A minibinder against a Hymenobacter histidine kinase

The binder covers a surface of a Hymenobacter histidine kinase made of a loop bearing proline and phenylalanine, a glycine-rich loop, and a helical face where leucines lie near charged side chains. Nothing here rests on measurement: every structure and every effect on binding is predicted.

Target sequence: MLEHSRTSTGERTPTDLNSLCDEYLRLAYHGLRAKDKSFNATLNTDFTADLPTVKVVGPDVGRVLLNLFNNAFYAVRQRQQQGDANYRPVVEVTTRLVNQQAVIQVRENGTGMSNTVREKVFQPFFTTKPPGEGTGLGLSLSHDIIAQGHGGSLAVESHEGQGTTFSLSLPVTSPA

Starting binder, 77 residues: MTREERKEVLREIIELLERRIEYYSEEAQANMRAWIERFRRLLEGDPLPITEAEIEEAADYVAYYKAYPDEDFRPLR

At the start, binder Leu17, Met32, Trp35 and Phe39 gather around target Phe125. Along the binder's third helix, Glu54 and Glu57 meet the glycine-rich loop, Glu56 and Asp60 pair with target arginines, and Tyr61, Tyr64 and Tyr65 cover the helical face. Every change is made to the binder, and each step starts from the best design so far, the incumbent.

In step 1, predicted binding after p.Tyr24Glu + p.Glu57Gln deteriorates. Loop position 24 still rests on target Pro124. Gln57 keeps the hydrogen bonds to target Thr135 but loses contact with Gly134 and the bond to the Gly136 backbone. A carboxylate may suit these backbone amides better than a neutral side chain, although the two changes cannot be separated. The starting design stays.

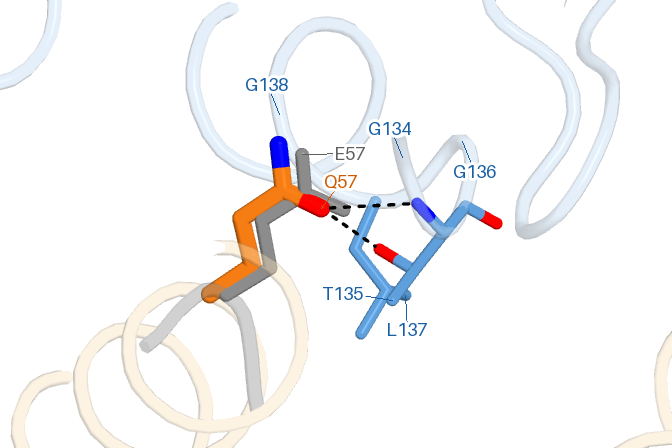
Position 57 in p.Glu57Gln, with the old side chain gray, the new one orange and target Gly134 to Gly138 blue. The close-ups each come from a single predicted structure, whose polar contacts are dashed; the text counts only contacts that most of the models share.

Step 2 flags p.Glu54Lys + p.Tyr61Gln + p.Asp72Gly for a large predicted loss of affinity. In the incumbent, Glu54 hydrogen-bonds to the backbone of target Gly132, Tyr61 lies against target Leu137, and loop residue Asp72 only grazes the target. The variant cannot be placed reliably, so charge reversal and lost aromatic packing are only suspected causes.

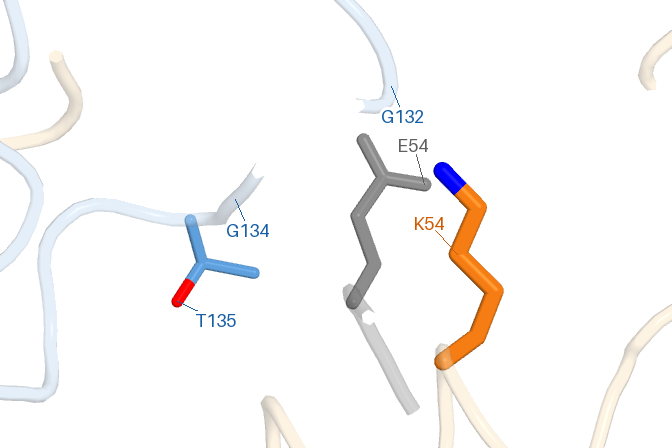
The p.Glu54Lys change beside target Gly132, Gly134 and Thr135, with the variant laid onto the earlier pose.

Step 3, p.Glu27Ile + p.Glu56Ser + p.Tyr68Phe, is probably indistinguishable from the incumbent in modelled affinity. Glu27, in the second helix, gives up its salt bridge to target Lys120, Glu56 its bridge to target Arg6, and loop residue Tyr68 its hydrogen bond to target Gln148. These interactions seem to add little, perhaps because water competes for them. The changes are not kept.

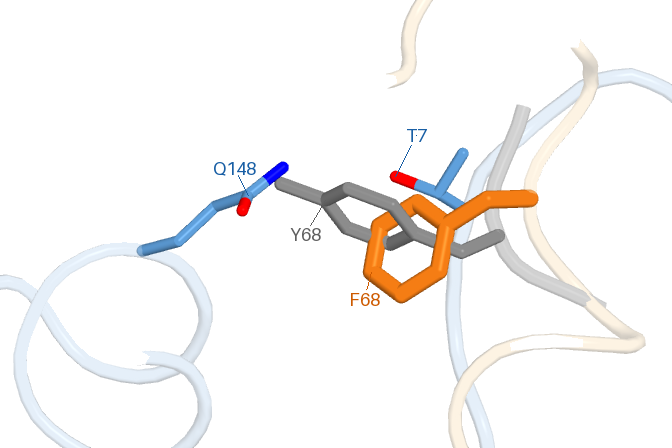
The p.Tyr68Phe change with target Thr7 and Gln148.

Against the incumbent, p.Tyr68Asn + p.Pro75Leu in step 4 is predicted to make a better binder. Neither new loop residue holds a steady target contact, and the bond from position 68 to target Gln148 disappears. Elsewhere, binder Tyr61 gains packing against target Leu141 and binder Glu71 against Gln148, while binder Ala28 and Leu76 lose their contacts. Removing a proline may let the tail settle differently, which would make the benefit indirect. Both changes carry forward.

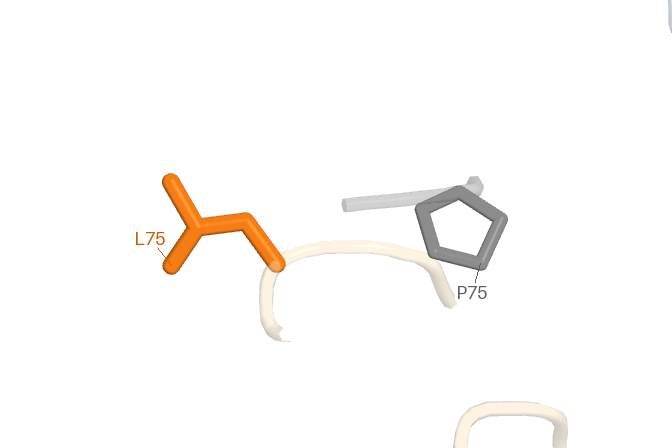
The p.Pro75Leu change, with the old binder laid onto the new pose and no target residue near enough to draw.

In step 5, computed binding weakens after p.Leu17Asn + p.Asp60Glu. Asn17, in the first helix, still meets target Phe125, but offers a polar amide to a nonpolar ring. The longer Glu60 loses the salt bridge to target Arg63 despite keeping its charge. Either could contribute, and neither is kept.

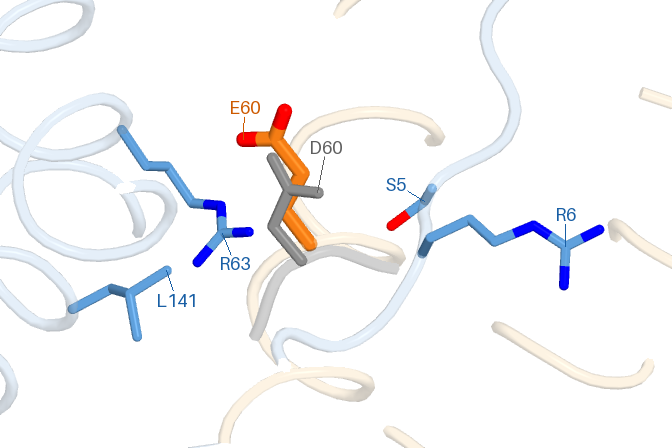
The p.Asp60Glu change among target Ser5, Arg6, Arg63 and Leu141.

The flag on step 6, p.Phe39Tyr + p.Glu71Arg + p.Asp72Lys, is a predicted affinity loss. Tyr39, in the second helix, stays against target Phe125. In the tail, Arg71 stays against target Gln148, and Lys72 adds a backbone hydrogen bond to it. The contacts do not explain the loss, though a hydroxyl may be costly in a nonpolar cluster. The incumbent stands.

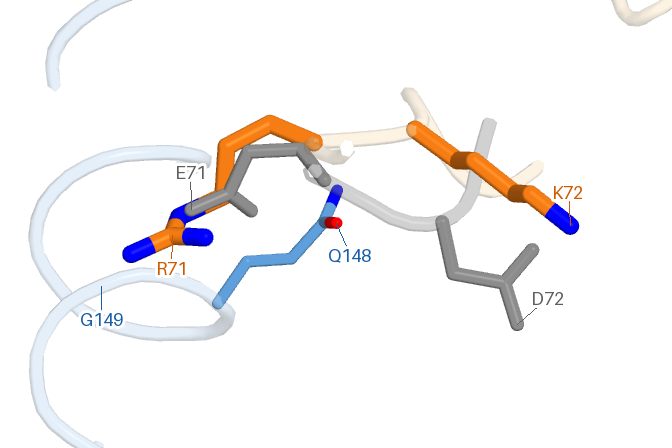
The p.Glu71Arg + p.Asp72Lys changes beside target Gln148 and Gly149.

Step 7, p.Leu17Ala + p.Glu57Arg + p.Tyr65Met, is expected to bind far more loosely than the incumbent. Arg57 abandons the hydrogen bonds to target Thr135 and lies against Leu137 and Gly138 instead. Met65 still touches target Asp144, but loses the tyrosine's hydrogen bond to it and its packing with target Leu141. Ala17 offers target Phe125 a smaller surface. With several regions altered together, no single cause stands out, and the set is dropped.

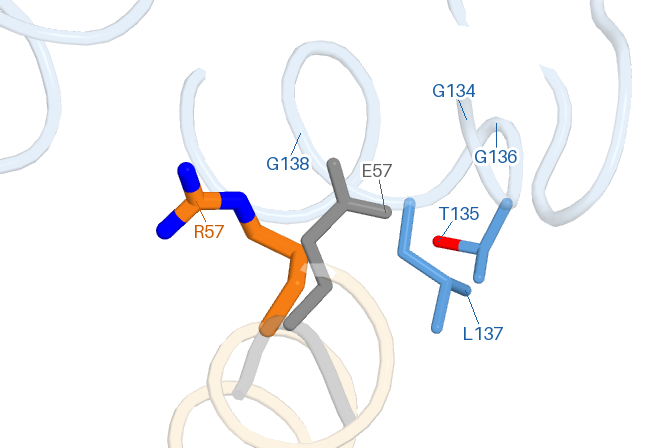
The p.Glu57Arg change along target Gly134 to Gly138.

In step 8, p.Glu54Gly + p.Ala59Thr is predicted to leave a much poorer binder than the incumbent. Gly54 loses the hydrogen bond to target Gly132 and nearly all contact with that loop, while Thr59 merely brushes target Ser5. Glycine also tends to destabilize helices, making position 54 the likelier cause. Both changes are discarded.

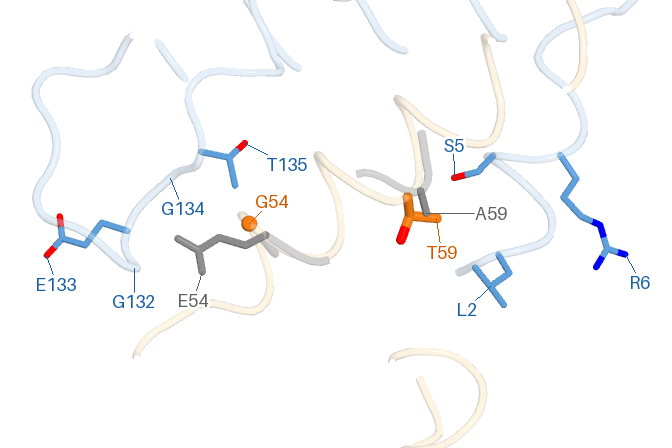
The p.Glu54Gly + p.Ala59Thr changes with target Ser5, Arg6 and Gly132 to Thr135.

In step 9, modelled binding after p.Met32Leu + p.Tyr65Phe deteriorates sharply. Leu32 keeps target Phe125 but loses Pro124, which the longer methionine reaches in the incumbent. Phe65 has no hydroxyl to bond with target Asp144 and also loses Leu141. The echo of step 7 suggests that this site favors both ring and hydroxyl, though position 32 may share the cost. The incumbent is unchanged.

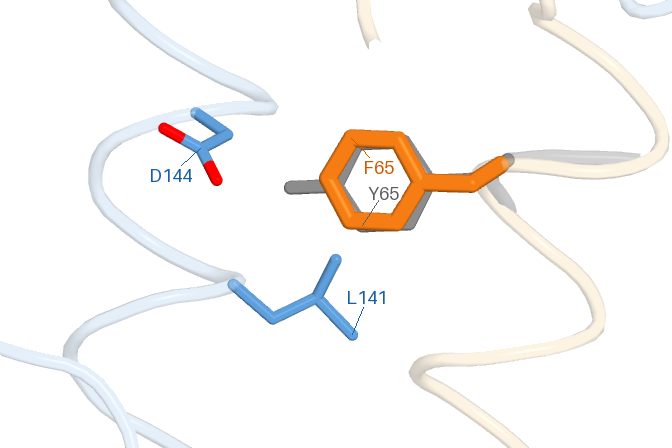
The p.Tyr65Phe change beside target Leu141 and Asp144.

Step 10 flags p.Tyr61Met + p.Tyr64Val for a large computed drop in affinity. Met61 still meets target Leu137 and Leu141. Val64 keeps target Leu141 and Ile145, exchanging target Asp60 for Arg63. Similar partners need not mean a similar fit: broad rings probably cover this face more fully, and valine is a weak helix former. Both tyrosines stay.

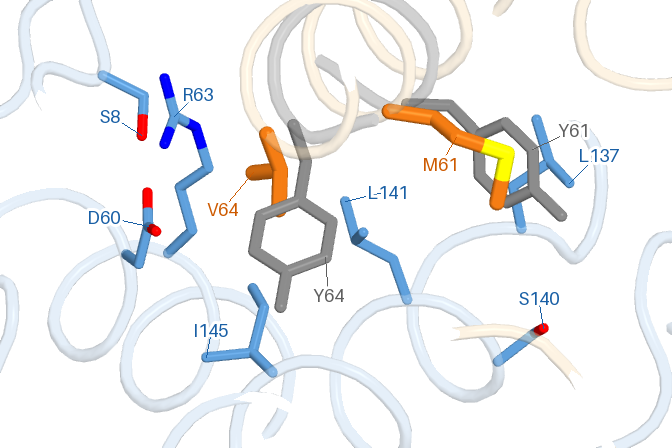
The p.Tyr61Met + p.Tyr64Val changes with target Asp60, Arg63, Leu137, Leu141 and Ile145.

Step 11, p.Thr51Ser + p.Asp60Asn + p.Leu75Phe, is expected to bind about as tightly as the incumbent. Loop residue Ser51 preserves threonine's hydroxyl and the bond to the target Gly132 backbone, and Phe75 only skims target Asp144. Asn60 remains against target Arg63 without the salt bridge, suggesting that this charge is dispensable and casting more suspicion on Asn17 in step 5. Nothing carries forward.

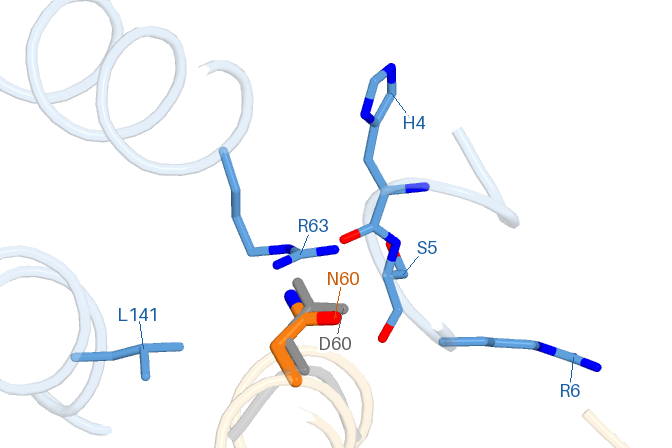
The p.Asp60Asn change near target Arg6, Arg63 and Leu141.

Against the incumbent, p.Leu17Lys + p.Glu57Thr in step 12 is predicted to make a far poorer binder. No dependable bound arrangement emerges. Lysine would bring a charge to where Leu17 meets target Phe125, and threonine may be too short to reproduce the bonds from Glu57 to target Thr135. The pair is set aside.

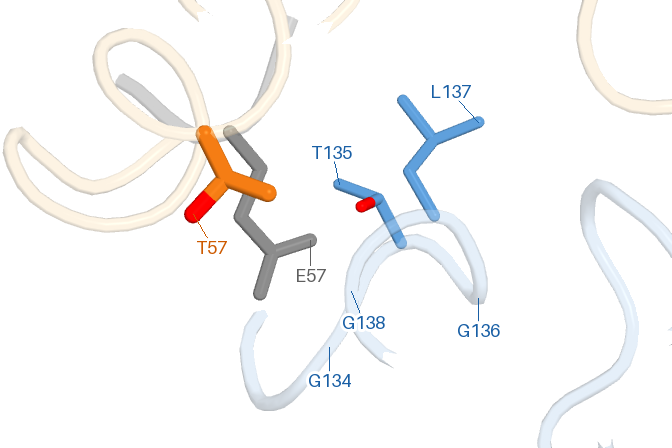
The p.Glu57Thr change with target Gly134 to Gly138.

In step 13, predicted binding after p.Ala59Trp + p.Glu71Thr + p.Leu76Glu improves. Where Ala59 has no lasting contact, Trp59 reaches from the third helix to target Arg6, and an indole is a good partner for arginine's flat guanidinium. In the tail, Thr71 eases off target Gln148 and Glu76 just reaches target His143. Binder Asp72 gains a backbone hydrogen bond to Gln148, and binder Glu57 gains packing with target Thr135. The tryptophan is a plausible contributor but is not tested alone. All three changes enter the incumbent.

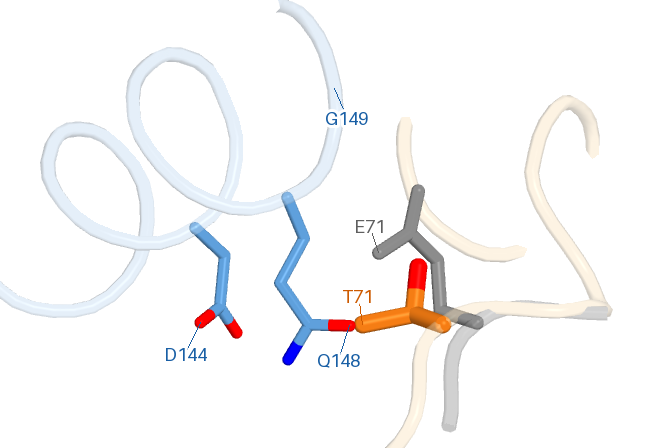
The p.Glu71Thr change beside target Asp144, Gln148 and Gly149.

The flag on step 14, p.Asp60Met + p.Tyr61Phe + p.Glu76Asn, is a large predicted affinity loss. Met60 forfeits the incumbent's salt bridges to target Arg6 and Arg63, Phe61 keeps target Leu137 but loses Leu141, and position 76 remains marginal. Since step 11 tolerates a neutral residue at 60, the Tyr61 hydroxyl may matter, perhaps by positioning its ring. The incumbent holds.

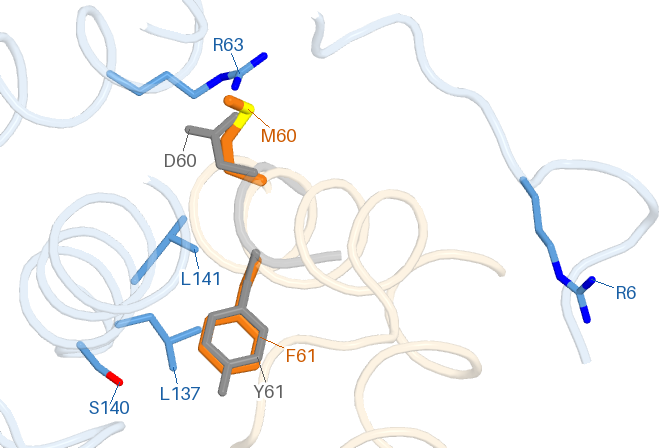
The p.Asp60Met + p.Tyr61Phe changes with target Arg6, Arg63, Leu137, Ser140 and Leu141.

Step 15, p.Phe39Tyr + p.Tyr61Asp + p.Lys66Arg, is modelled as far looser than the incumbent. Its placement is too uncertain to show what becomes of the contacts of Phe39 with target Phe125 and Lys66 with target Met1. Asp61 would put a small charged group where a ring covers target leucines, a likely penalty, and Tyr39 recurs from step 6. None is retained.

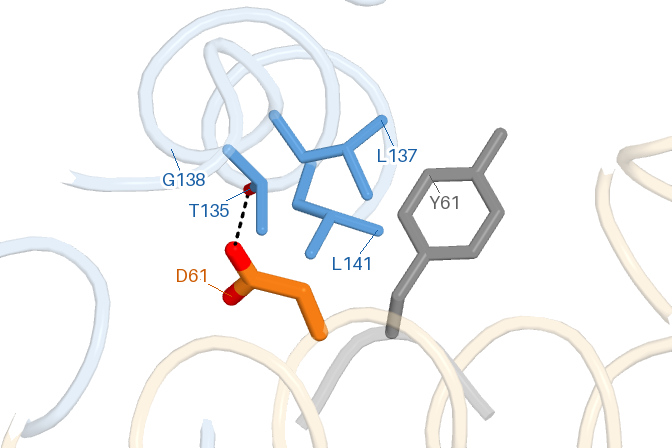
The p.Tyr61Asp change near target Thr135, Leu137, Gly138 and Leu141.

In step 16, p.Glu57Lys + p.Asp60Ser + p.Asn68Ala is predicted to leave a much weaker binder than the incumbent. Again the complex cannot be modelled with confidence. Asn68 has little contact to lose, but Lys57 reverses the charge facing target Thr135, and Ser60 removes an acid from beside the target arginines. Earlier steps make position 57 the stronger suspect. The variant is dropped.

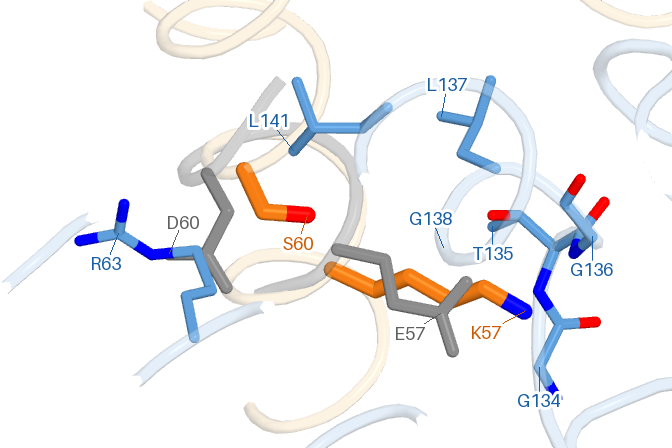
The p.Glu57Lys + p.Asp60Ser changes, laid onto the earlier pose, with target Arg63, Gly134 to Gly138 and Leu141.

In step 17, computed binding after p.Glu56Gln + p.Trp59Tyr + p.Asp60Trp remains comparable. Positions 56 and 60 lose their salt bridges, and Tyr59 does not hold target Arg6, while Trp60 lies against target Arg63. The new ring may offset the losses, or the lost contacts may be worth little. These changes are not adopted.

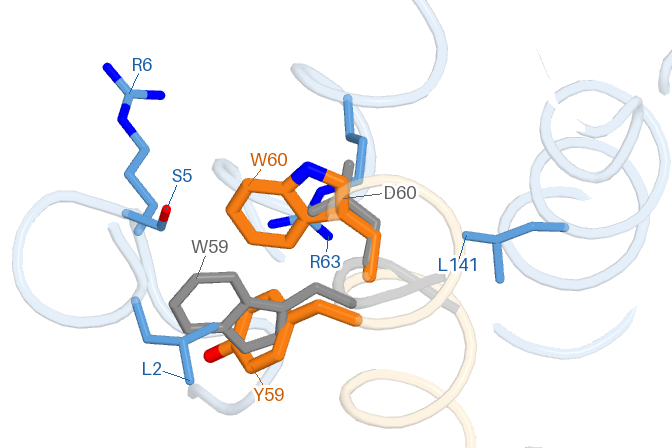
The p.Trp59Tyr + p.Asp60Trp changes among target Leu2, Ser5, Arg6, Arg63 and Leu141.

The best design overall is the incumbent from step 13, carrying p.Ala59Trp + p.Tyr68Asn + p.Glu71Thr + p.Pro75Leu + p.Leu76Glu. It is predicted to bind better than the start, and its interface is modelled with confidence.

Final sequence: MTREERKEVLREIIELLERRIEYYSEEAQANMRAWIERFRRLLEGDPLPITEAEIEEAWDYVAYYKANPDTDFRLER

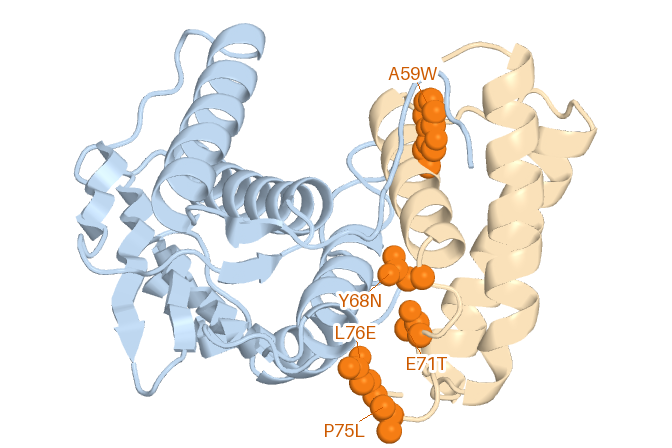
The whole final complex, with the target pale blue, the binder pale orange and side chains that differ from the start as orange spheres.

The predictions favor preserving three regions, although changes always come in groups and each preference is therefore an inference. At the target's glycine-rich loop, they favor glutamates at binder positions 54 and 57, able to hydrogen-bond to the backbone. Over target Leu137, Leu141, Asp144 and Ile145, they favor binder tyrosines at 61, 64 and 65. Around target Phe125, they favor the nonpolar binder cluster of Leu17, Met32 and Phe39, together with Trp35, which is never varied. Designs fare worse with positive or shortened side chains at 54 and 57, polar groups in the cluster, or replacements for those tyrosines, even phenylalanine at 61 or 65. The salt bridges from binder positions 27, 56 and 60 appear negotiable, and the predicted gains come at the margins, from sets of changes that remodel the tail and, in one case, add a large aromatic side chain beside target Arg6.